An aspartate on one of this target's helices is the residue to find first, because it gives the binder a negative charge to aim at. The target is a DUF1858 domain-containing protein from Aquificaceae, and the binder is a nanobody. Both are numbered sequentially along the chains shown.

Target: MAAVMRFSEDMPLTTLLEIAPECEEILMNYGLKKIKEDGVYEIVVPRLTIKGFITLMNLKEEQKEELVSKLEEIYNKKLSGG
Starting binder: QVQLQESGGGLVQAGGSLRLSCAASGSTFSINLMGWYRQAPGKEREFVAGIIRDGITFYADSVKGRFTISRDNDTVYLQMNSLKPEDTAVYYCAALARLPGGPYDLTRYWGQGTQVTVSS

The predicted pose of the binder on its target:
């Protein structure tokens, strides 16, 4: 179990959410809400990276850039002193 | 509109196998997630298996190791092996697709269902 890593789209969602729980609300707005409403959150989320989530939601490039920027900002604040 | 057409249901003895197919048509946009739900009499509809465009698969715990989902474009297959009477249900194909110009939410589409009956 290494020290907290730099932000990456290859990061598992579970790792992202463990370190930066505030990112869940952002992900909900980009489609995770539907997965939770379907009752499959606990099946789906452990299998996804951030990139996998982007693929699942079929985000256009602008939406992807917006999402990644929001997640990275929150994550880096946690790394810099939490 | 997305239209989902299931096939392959039927009656099989316990320990047997069935393969379900579901073809999606009538859509002008990509289908993000396709998969299967099932509903047994007196029970709520439950997730069985799903697959996204990049090939990542998801399974309910009750079917892991026995069922295999696969996908070729907008056609999805469910190989069901080692079937048990508890697998008896109506199986529904499901798809999630993003509407053009809409919010970040996905729209769920359902097939009409195909009966799978596993006799002991």
């Amino acid at each position: 179990m290494a020290a907290v890593m730099r932000f990456s789209e290859d990061m598992p969602l579970t790792t992202l959410l463990e370190i930066a729980p505030e990112c869940e609300e952002i992900l909900m707005n980009y489609g995770l809400k539907k997965i939770k409403e379907d009752g499959v959150y606990e099946i789906v989320v452990p299998r996804l990276t951030i990139k996998g989530f982007i693929t699942l939601m079929n985000l256009k490039e602008e939406q992807k850039e917006e999402l990644v920027s929001k997640l990275e900002e929150i994550y880096n604040k946690k790394l810099s002193g939490g | 509109q997305v239209q989902l057409q299931e096939s392959g249901g039927g009656l099989v003895q316990a320990g047997g196998s069935l393969r379900l197919s579901c073809a999606a048509s009538g859509s002008t946009f990509s289908i993000n997630l396709m998969g299967w739900y099932r509903q047994a009499p007196g029970k709520e509809r439950e997730f069985v298996a799903g697959i996204i465009r990049d090939g990542i698969t998801f399974y309910a715990d009750s079917v892991k190791g026995r069922f295999t989902i696969s996908r070729d474009n907008d056609t999805v297959y469910l190989q069901m092996n080692s079937l048990k009477p508890e697998d008896t249900a109506v199986y529904y194909c499901a798809a999630l697709a993003r509407l053009p110009g809409g919010p970040y939410d996905l729209t769920r589409y359902w097939g009409q269902g195909t009966q799978v009956t596993v006799s002991s």

That aspartate is Asp38, and binder Arg108, in CDR3, forms a salt bridge with it. Nearby, CDR3 residues Leu96 and Leu106 lie against target Lys34, Tyr104 covers Asn29 and Tyr30, and the Arg98 side chain hydrogen-bonds to the backbone of Met57. In CDR2, Phe58 rests on Ile43, Val44 and Arg47, while Ile52 meets Leu56. In CDR1, Asn32 and Leu33 also reach Leu56.

Every structure and every effect below is computed from modelled interfaces; nothing is measured, and whether any of these designs really binds is unknown. Each mutant is compared with the parent, the best design so far, and a mutant predicted to improve on it becomes the next parent.

Q: Is L33M, in CDR1, deleterious to binding of the target?

A: No; it is predicted to be advantageous, and the mutant becomes the parent. Leu33 sits against target Leu56, and Met33 does the same. Both side chains are nonpolar and similar in size, so the contact survives, but the contacts don't show where the gain comes from. Tyr104 even gives up its contact with Asn29.

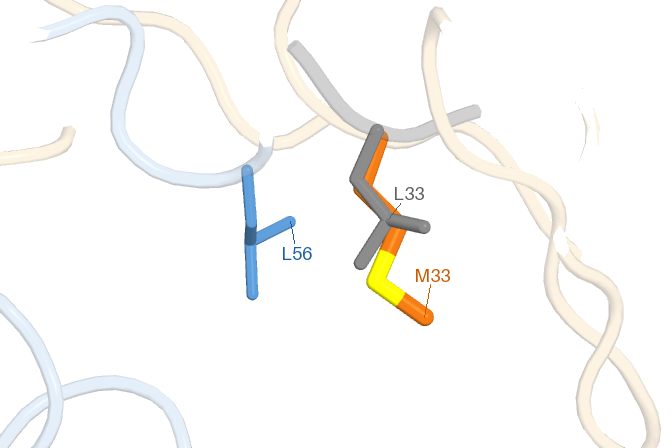
Close-up of L33M, with the old side chain gray, the new one orange and target residue Leu56 blue. Throughout, dashed lines are the polar contacts of just the one model drawn; the discussion ignores those that don't recur across predictions.

Q: Tell me plainly whether L96I+Y104S, both in CDR3, helps or harms the binder's binding.

A: Harms, and by a large margin in the prediction; the parent stays. In the parent, Leu96 lies on Lys34, while Tyr104 touches Tyr30 and Gln63 and hydrogen-bonds to Glu66. The model finds no dependable placement for the mutant, so its new contacts can't be read, and the two swaps can't be told apart.

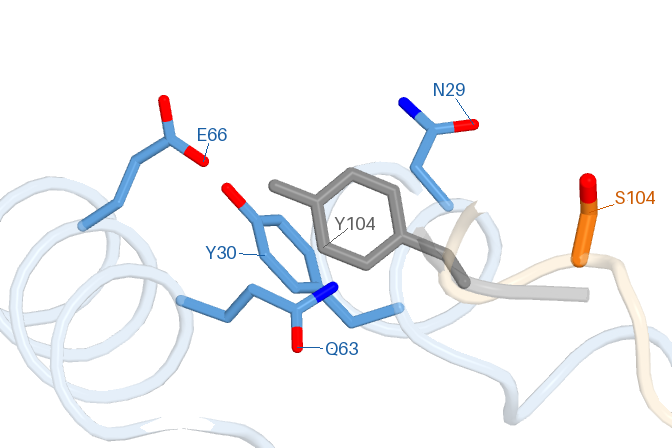
Close-up of Y104S, with target residues Asn29, Tyr30, Gln63 and Glu66.

Q: Answer with up, down, or flat: how does the L96F+L106I variant, again in CDR3, affect binding?

A: Down, by prediction, so the parent is kept. Leu96 and Leu106 both cover Lys34, and Leu106 also reaches Met57. All four side chains involved are nonpolar, so a change of size or shape may matter here. That is only an inference, as the mutant's pose is unreliable and neither swap is tested alone.

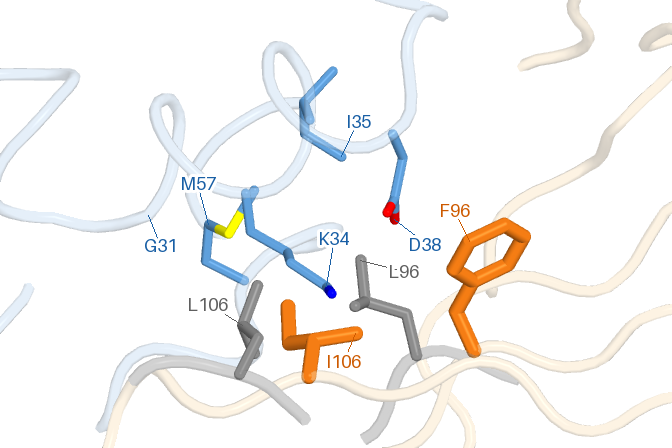
Close-up of L96F+L106I, with target residues Gly31, Lys34, Ile35, Asp38 and Met57.

Q: Does F58Q+L106F, one swap in CDR2 and one in CDR3, reduce the binder's affinity for the target?

A: Yes, predicted affinity seems to decrease, and greatly; the parent stands. Phe58 covers Ile43, Val44 and Arg47, and Leu106 touches Lys34 and Met57. Polar glutamine may suit the greasy Ile43 and Val44 poorly, but Phe106 arrives at the same time, and the modelled pose is too uncertain to divide the blame.

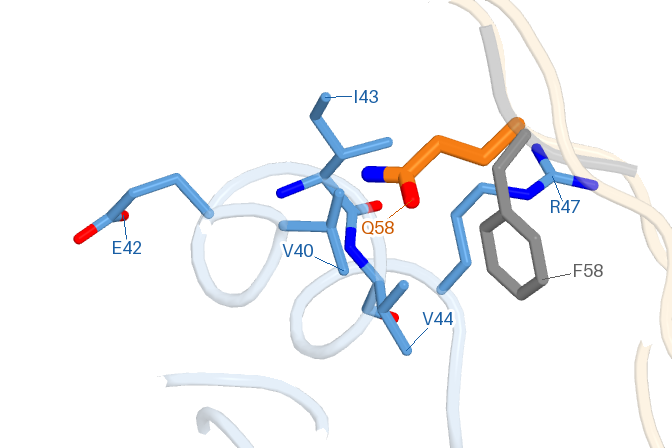
Close-up of F58Q, the variant laid onto the earlier design's pose, with target residues Val40, Glu42, Ile43, Val44 and Arg47.

Q: Is F58Y, in CDR2, deleterious to binding of the target?

A: Yes, strongly deleterious in the prediction, and the parent is unchanged. Tyrosine keeps the aromatic ring that Phe58 lays over Ile43, Val44 and Arg47, and adds only a hydroxyl. That polar group is probably unwelcome against such a nonpolar surface. The mutant has no trustworthy pose to confirm it.

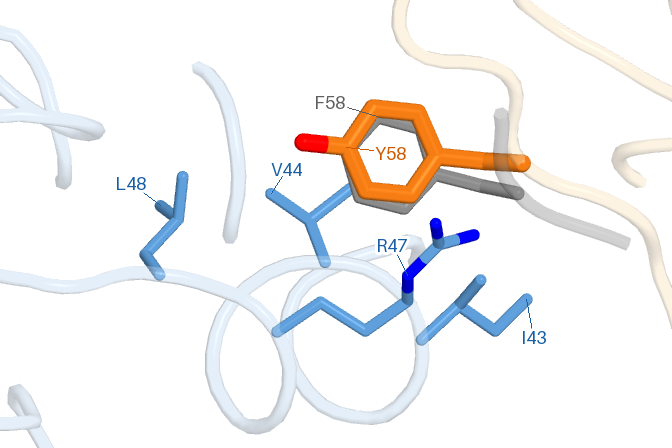
Close-up of F58Y, with target residues Ile43, Val44, Arg47 and Leu48.

Q: Tell me plainly whether I56E, in CDR2, helps or harms the binder's binding.

A: Harms, with a large predicted loss; the parent remains. Ile56 rests on Arg47, so a glutamate there might look attractive, negative facing positive. The prediction gives that idea no support. With the mutant's placement unsettled, the contacts can't say why.

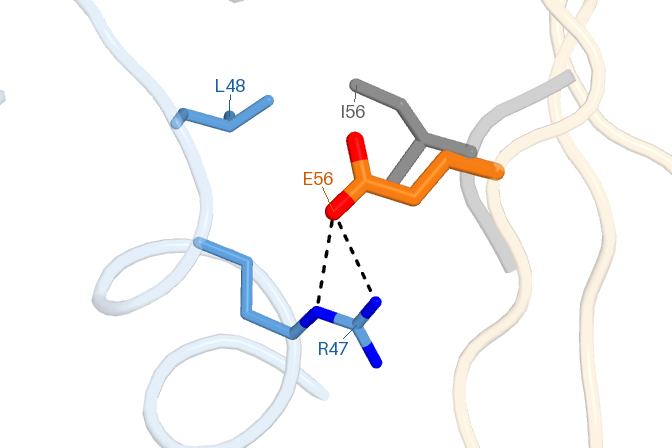
Close-up of I56E, with target residues Arg47 and Leu48.

Q: Answer with up, down, or flat: how does the I56F+P103N variant, with swaps in CDR2 and CDR3, affect binding?

A: Down, by prediction, and the parent carries on. Phe56 still covers Arg47, as Ile56 does. Pro103 hydrogen-bonds through its backbone to Gln63, whereas Asn103 makes no lasting contact. Asn32 also loses Leu56, and Leu106 loses Met57. These losses may explain the drop, but they can't be assigned to one swap.

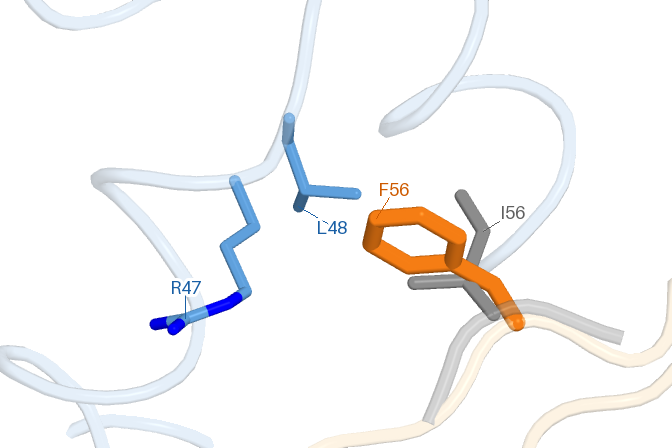
Close-up of I56F, with target residues Arg47 and Leu48.

Q: Does N32L+L106G, in CDR1 and CDR3, reduce the binder's affinity for the target?

A: Yes, predicted affinity seems to decrease, so the parent is retained. The Asn32 side chain hydrogen-bonds to the backbone of Leu56 and touches Leu56 and Met57; Leu32 keeps only Met57. Leu106 covers Lys34 and Met57, while Gly106 just grazes Lys34. Ser30 and Arg53 gain hydrogen bonds to Asn58, and Tyr104 reaches Leu59 but loses its bond to Glu66. Glycine's missing side chain may contribute, though the pair leaves this open.

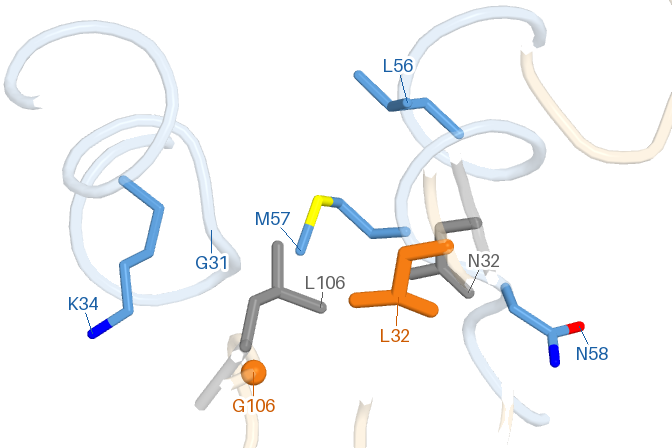
Close-up of N32L+L106G, with target residues Gly31, Lys34, Leu56, Met57 and Asn58.

Q: Is R53Y+Y59D, both in CDR2, deleterious to binding of the target?

A: Yes, it is predicted to be deleterious, and the parent holds its place. Arg53 only brushes Asn58, and Tyr53 makes no stable contact. Tyr59 is at the margin of Ile43, and so is Asp59. Asn32 loses its hold on Leu56, but changes this small don't clearly explain the result.

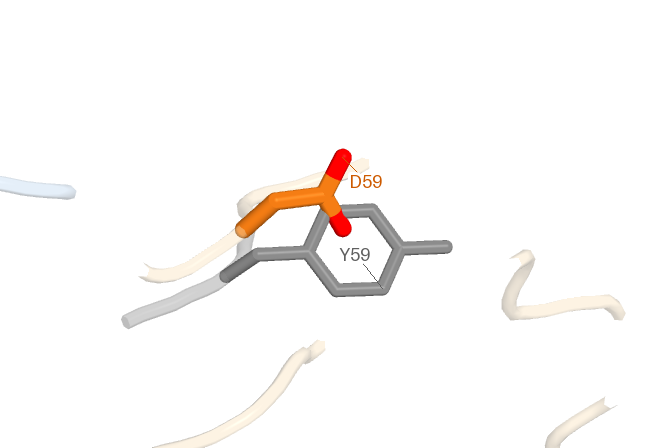
Close-up of Y59D, where no target residue is close enough to be drawn.

Q: Tell me plainly whether N32G, in CDR1, helps or harms the binder's binding.

A: Helps, with a large predicted gain; this mutant, which also carries L33M, is the new parent. Gly32 gives up the Asn32 hydrogen bond to the Leu56 backbone and merely skims Thr55, Leu56 and Asn58. Meanwhile the Ser30 backbone bonds to Asn58, Ile52 reaches Thr55 and Phe58 reaches Leu48. Tyr104 loses Gln63 and Leu106 loses Met57. Glycine's small size may let neighboring residues settle better.

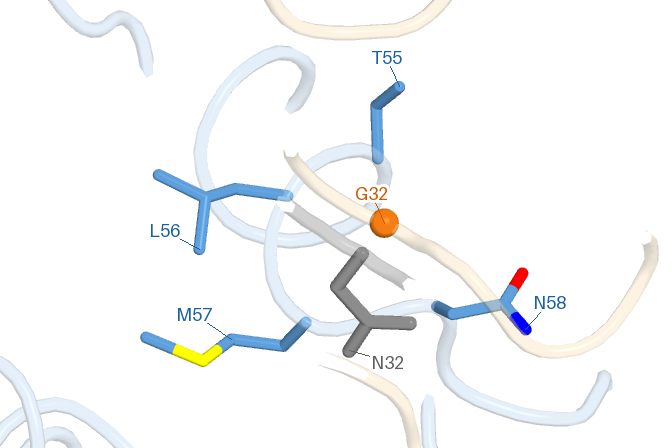
Close-up of N32G, with target residues Thr55, Leu56, Met57 and Asn58.

Q: Answer with up, down, or flat: how does the P103Y variant, in CDR3, affect binding?

A: Down, by prediction, and the parent stays as it is. Pro103 touches Gln63 and hydrogen-bonds to it through its backbone, and Tyr103 does both as well. The contacts therefore don't explain the loss. Tyrosine's greater bulk may carry a cost that they don't reveal.

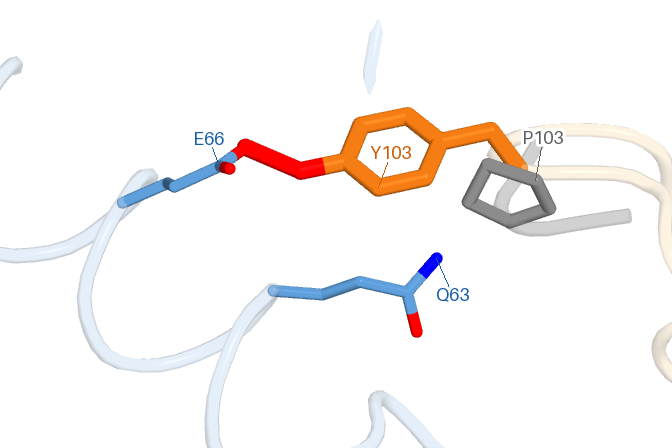
Close-up of P103Y, with target residues Gln63 and Glu66.

Q: Does D54P, in CDR2, reduce the binder's affinity for the target?

A: Yes, predicted affinity seems to decrease, and by a lot; the parent is kept. Asp54 lies against Thr55, while Pro54 holds nothing steadily. The backbone hydrogen bonds from Phe29 and Ser30 to Asn58 disappear, as does Ile56's contact with Arg47. A different Ser30 bond to Asn58 and a Leu106 contact with Met57 don't make up for this. Stiff, uncharged proline may disturb the loops around it.

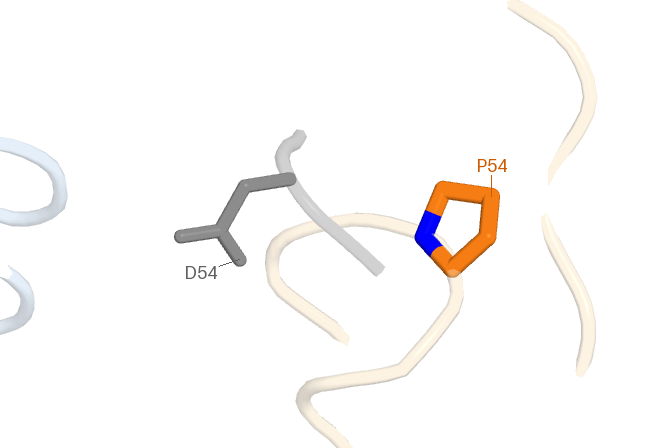
Close-up of D54P, the old binder laid onto the new pose, with no target residue close enough to be drawn.

Q: Is Y104G, in CDR3, deleterious to binding of the target?

A: No, it is predicted to be neutral, so the parent doesn't change. Tyr104 touches Asn29 and Tyr30 and hydrogen-bonds to Tyr30 and Glu66. Gly104 has none of this, and Pro103 no longer rests on Gln63. In this parent, then, the large aromatic side chain seems to add little overall, despite its many contacts.

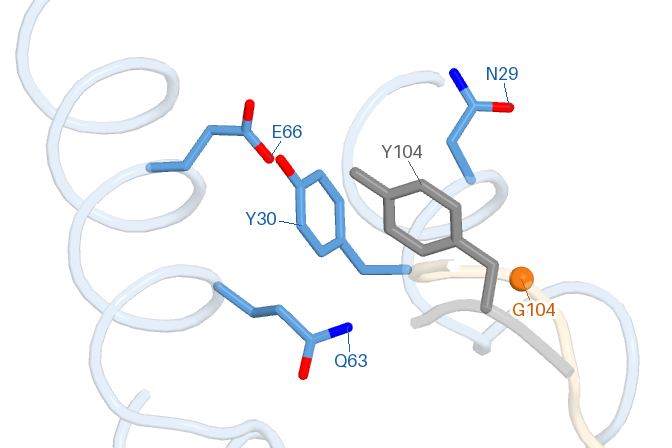
Close-up of Y104G, with target residues Asn29, Tyr30, Gln63 and Glu66.

Q: Tell me plainly whether R98V, in CDR3, helps or harms the binder's binding.

A: Harms, with a large predicted loss; the parent remains. The Arg98 side chain hydrogen-bonds to the backbone of Tyr30 and Met57. Val98 touches Met57 and Asn58 instead, and its nonpolar side chain can't form those bonds, which probably matters. Leu106 gains Met57, but Ser30 loses its backbone bond to Asn58.

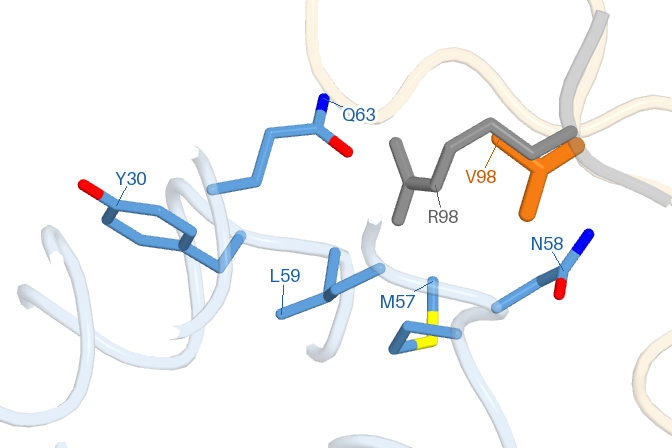
Close-up of R98V, with target residues Tyr30, Met57, Asn58, Leu59 and Gln63.

Q: Answer with up, down, or flat: how does the S30R variant, in CDR1, affect binding?

A: Flat, by prediction, and the parent is retained. Ser30 hydrogen-bonds to Asn58 through its backbone, and Arg30 does the same. Because the backbone does the work, the identity of the side chain probably matters little here.

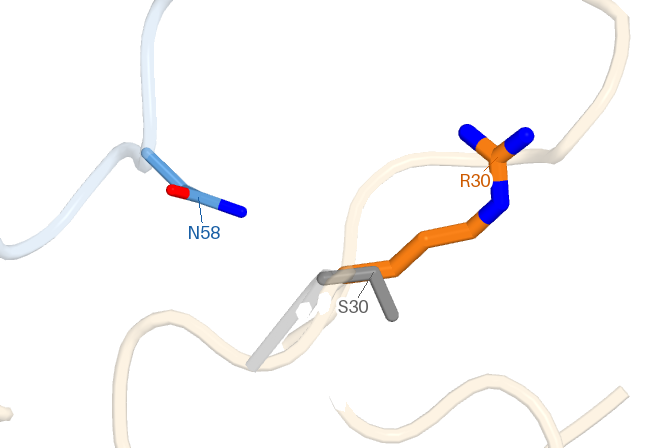
Close-up of S30R, with target residue Asn58.

Q: Does T107V, in CDR3, reduce the binder's affinity for the target?

A: No, predicted affinity seems steady, and the parent stays. Neither Thr107 nor Val107 makes a lasting contact with the target, so trading a polar side chain for a nonpolar one probably has little to act on.

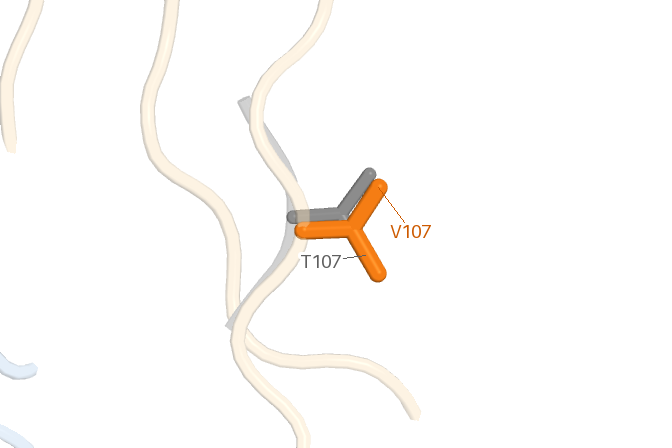
Close-up of T107V, where no target residue is close enough to be drawn.

Q: Is F29D+I56T, in CDR1 and CDR2, deleterious to binding of the target?

A: No; it is predicted to be advantageous, and the mutant becomes the parent, with L33M and N32G still in place. Asp29 keeps the backbone hydrogen bond to Asn58 that Phe29 makes. Thr56 only skims Arg47, where Ile56 sits firmly. The contacts don't explain the gain, and the swaps can't be credited separately.

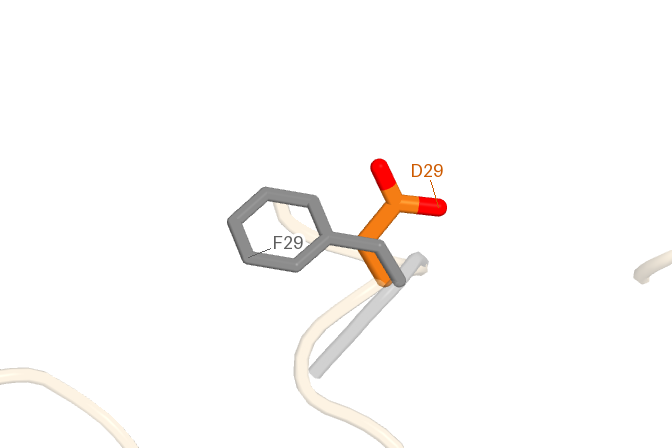
Close-up of F29D, where no target residue is close enough to be drawn.

Q: Tell me plainly whether I52W, in CDR2, helps or harms the binder's binding.

A: Harms, and the predicted loss is large; the parent stands. Ile52 nestles against Gly52, Thr55 and Leu56. Tryptophan is much bulkier and may not fit in that space, though the mutant's modelled pose is too uncertain to show it.

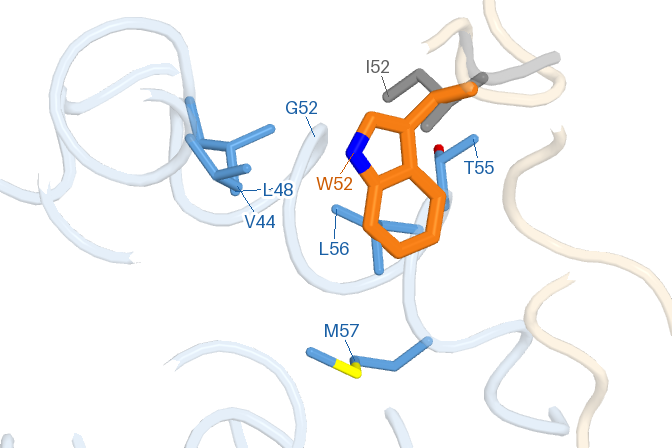
Close-up of I52W, the variant laid onto the earlier design's pose, with target residues Val44, Leu48, Gly52, Thr55, Leu56 and Met57.

Q: Which design is the overall best?

A: The last parent, which carries F29D+N32G+L33M+I56T and is predicted to bind far better than the starting binder.

Final binder: QVQLQESGGGLVQAGGSLRLSCAASGSTDSIGMMGWYRQAPGKEREFVAGIIRDGTTFYADSVKGRFTISRDNDTVYLQMNSLKPEDTAVYYCAALARLPGGPYDLTRYWGQGTQVTVSS

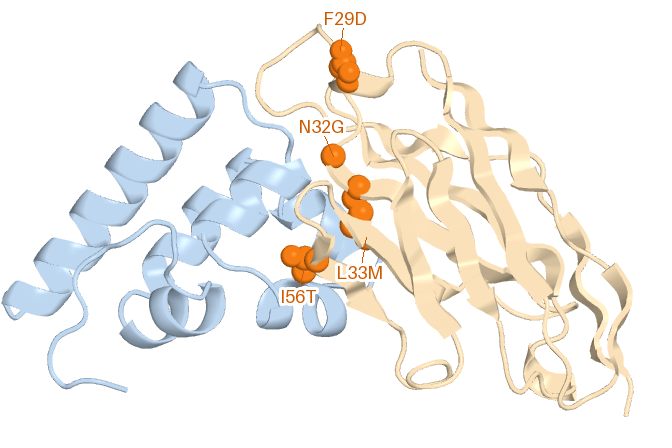
The whole final complex, target pale blue and binder pale orange, with the side chains that differ from the start as orange spheres.

Q: What does this target want from a binder?

A: The predictions favor a nonpolar CDR2 core. Phe58 belongs over Ile43, Val44, Arg47 and Leu48, and even tyrosine is predicted to be costly there. Position 52 favors isoleucine over bulky tryptophan against Gly52, Thr55 and Leu56. Asp54 is better kept than replaced by proline.

In CDR3, position 98 favors arginine, whose side chain can hydrogen-bond to the target's backbone. Pro103 is favored over tyrosine, and perhaps over asparagine, which is tried only in a pair. Leu96 and Leu106 look worth keeping, but their replacements also come only in pairs. Arg108, facing Asp38, is never varied, nor are Phe47 and Thr57, so their importance is inferred from contacts alone.

In CDR1, the predictions favor small glycine at 32 and nonpolar methionine at 33. Position 56 disfavors glutamate despite the nearby Arg47; threonine does well there, but only alongside Asp29. Positions 30 and 107 tolerate the swaps tried, as does 104 when changed alone to glycine.

What to avoid, then, is polarity over the Ile43 and Val44 patch, excess bulk at 52, and the loss of Arg98. A contact count is also a poor guide by itself: N32G gives up a hydrogen bond and is still predicted to gain, while P103Y keeps its contacts and is predicted to lose.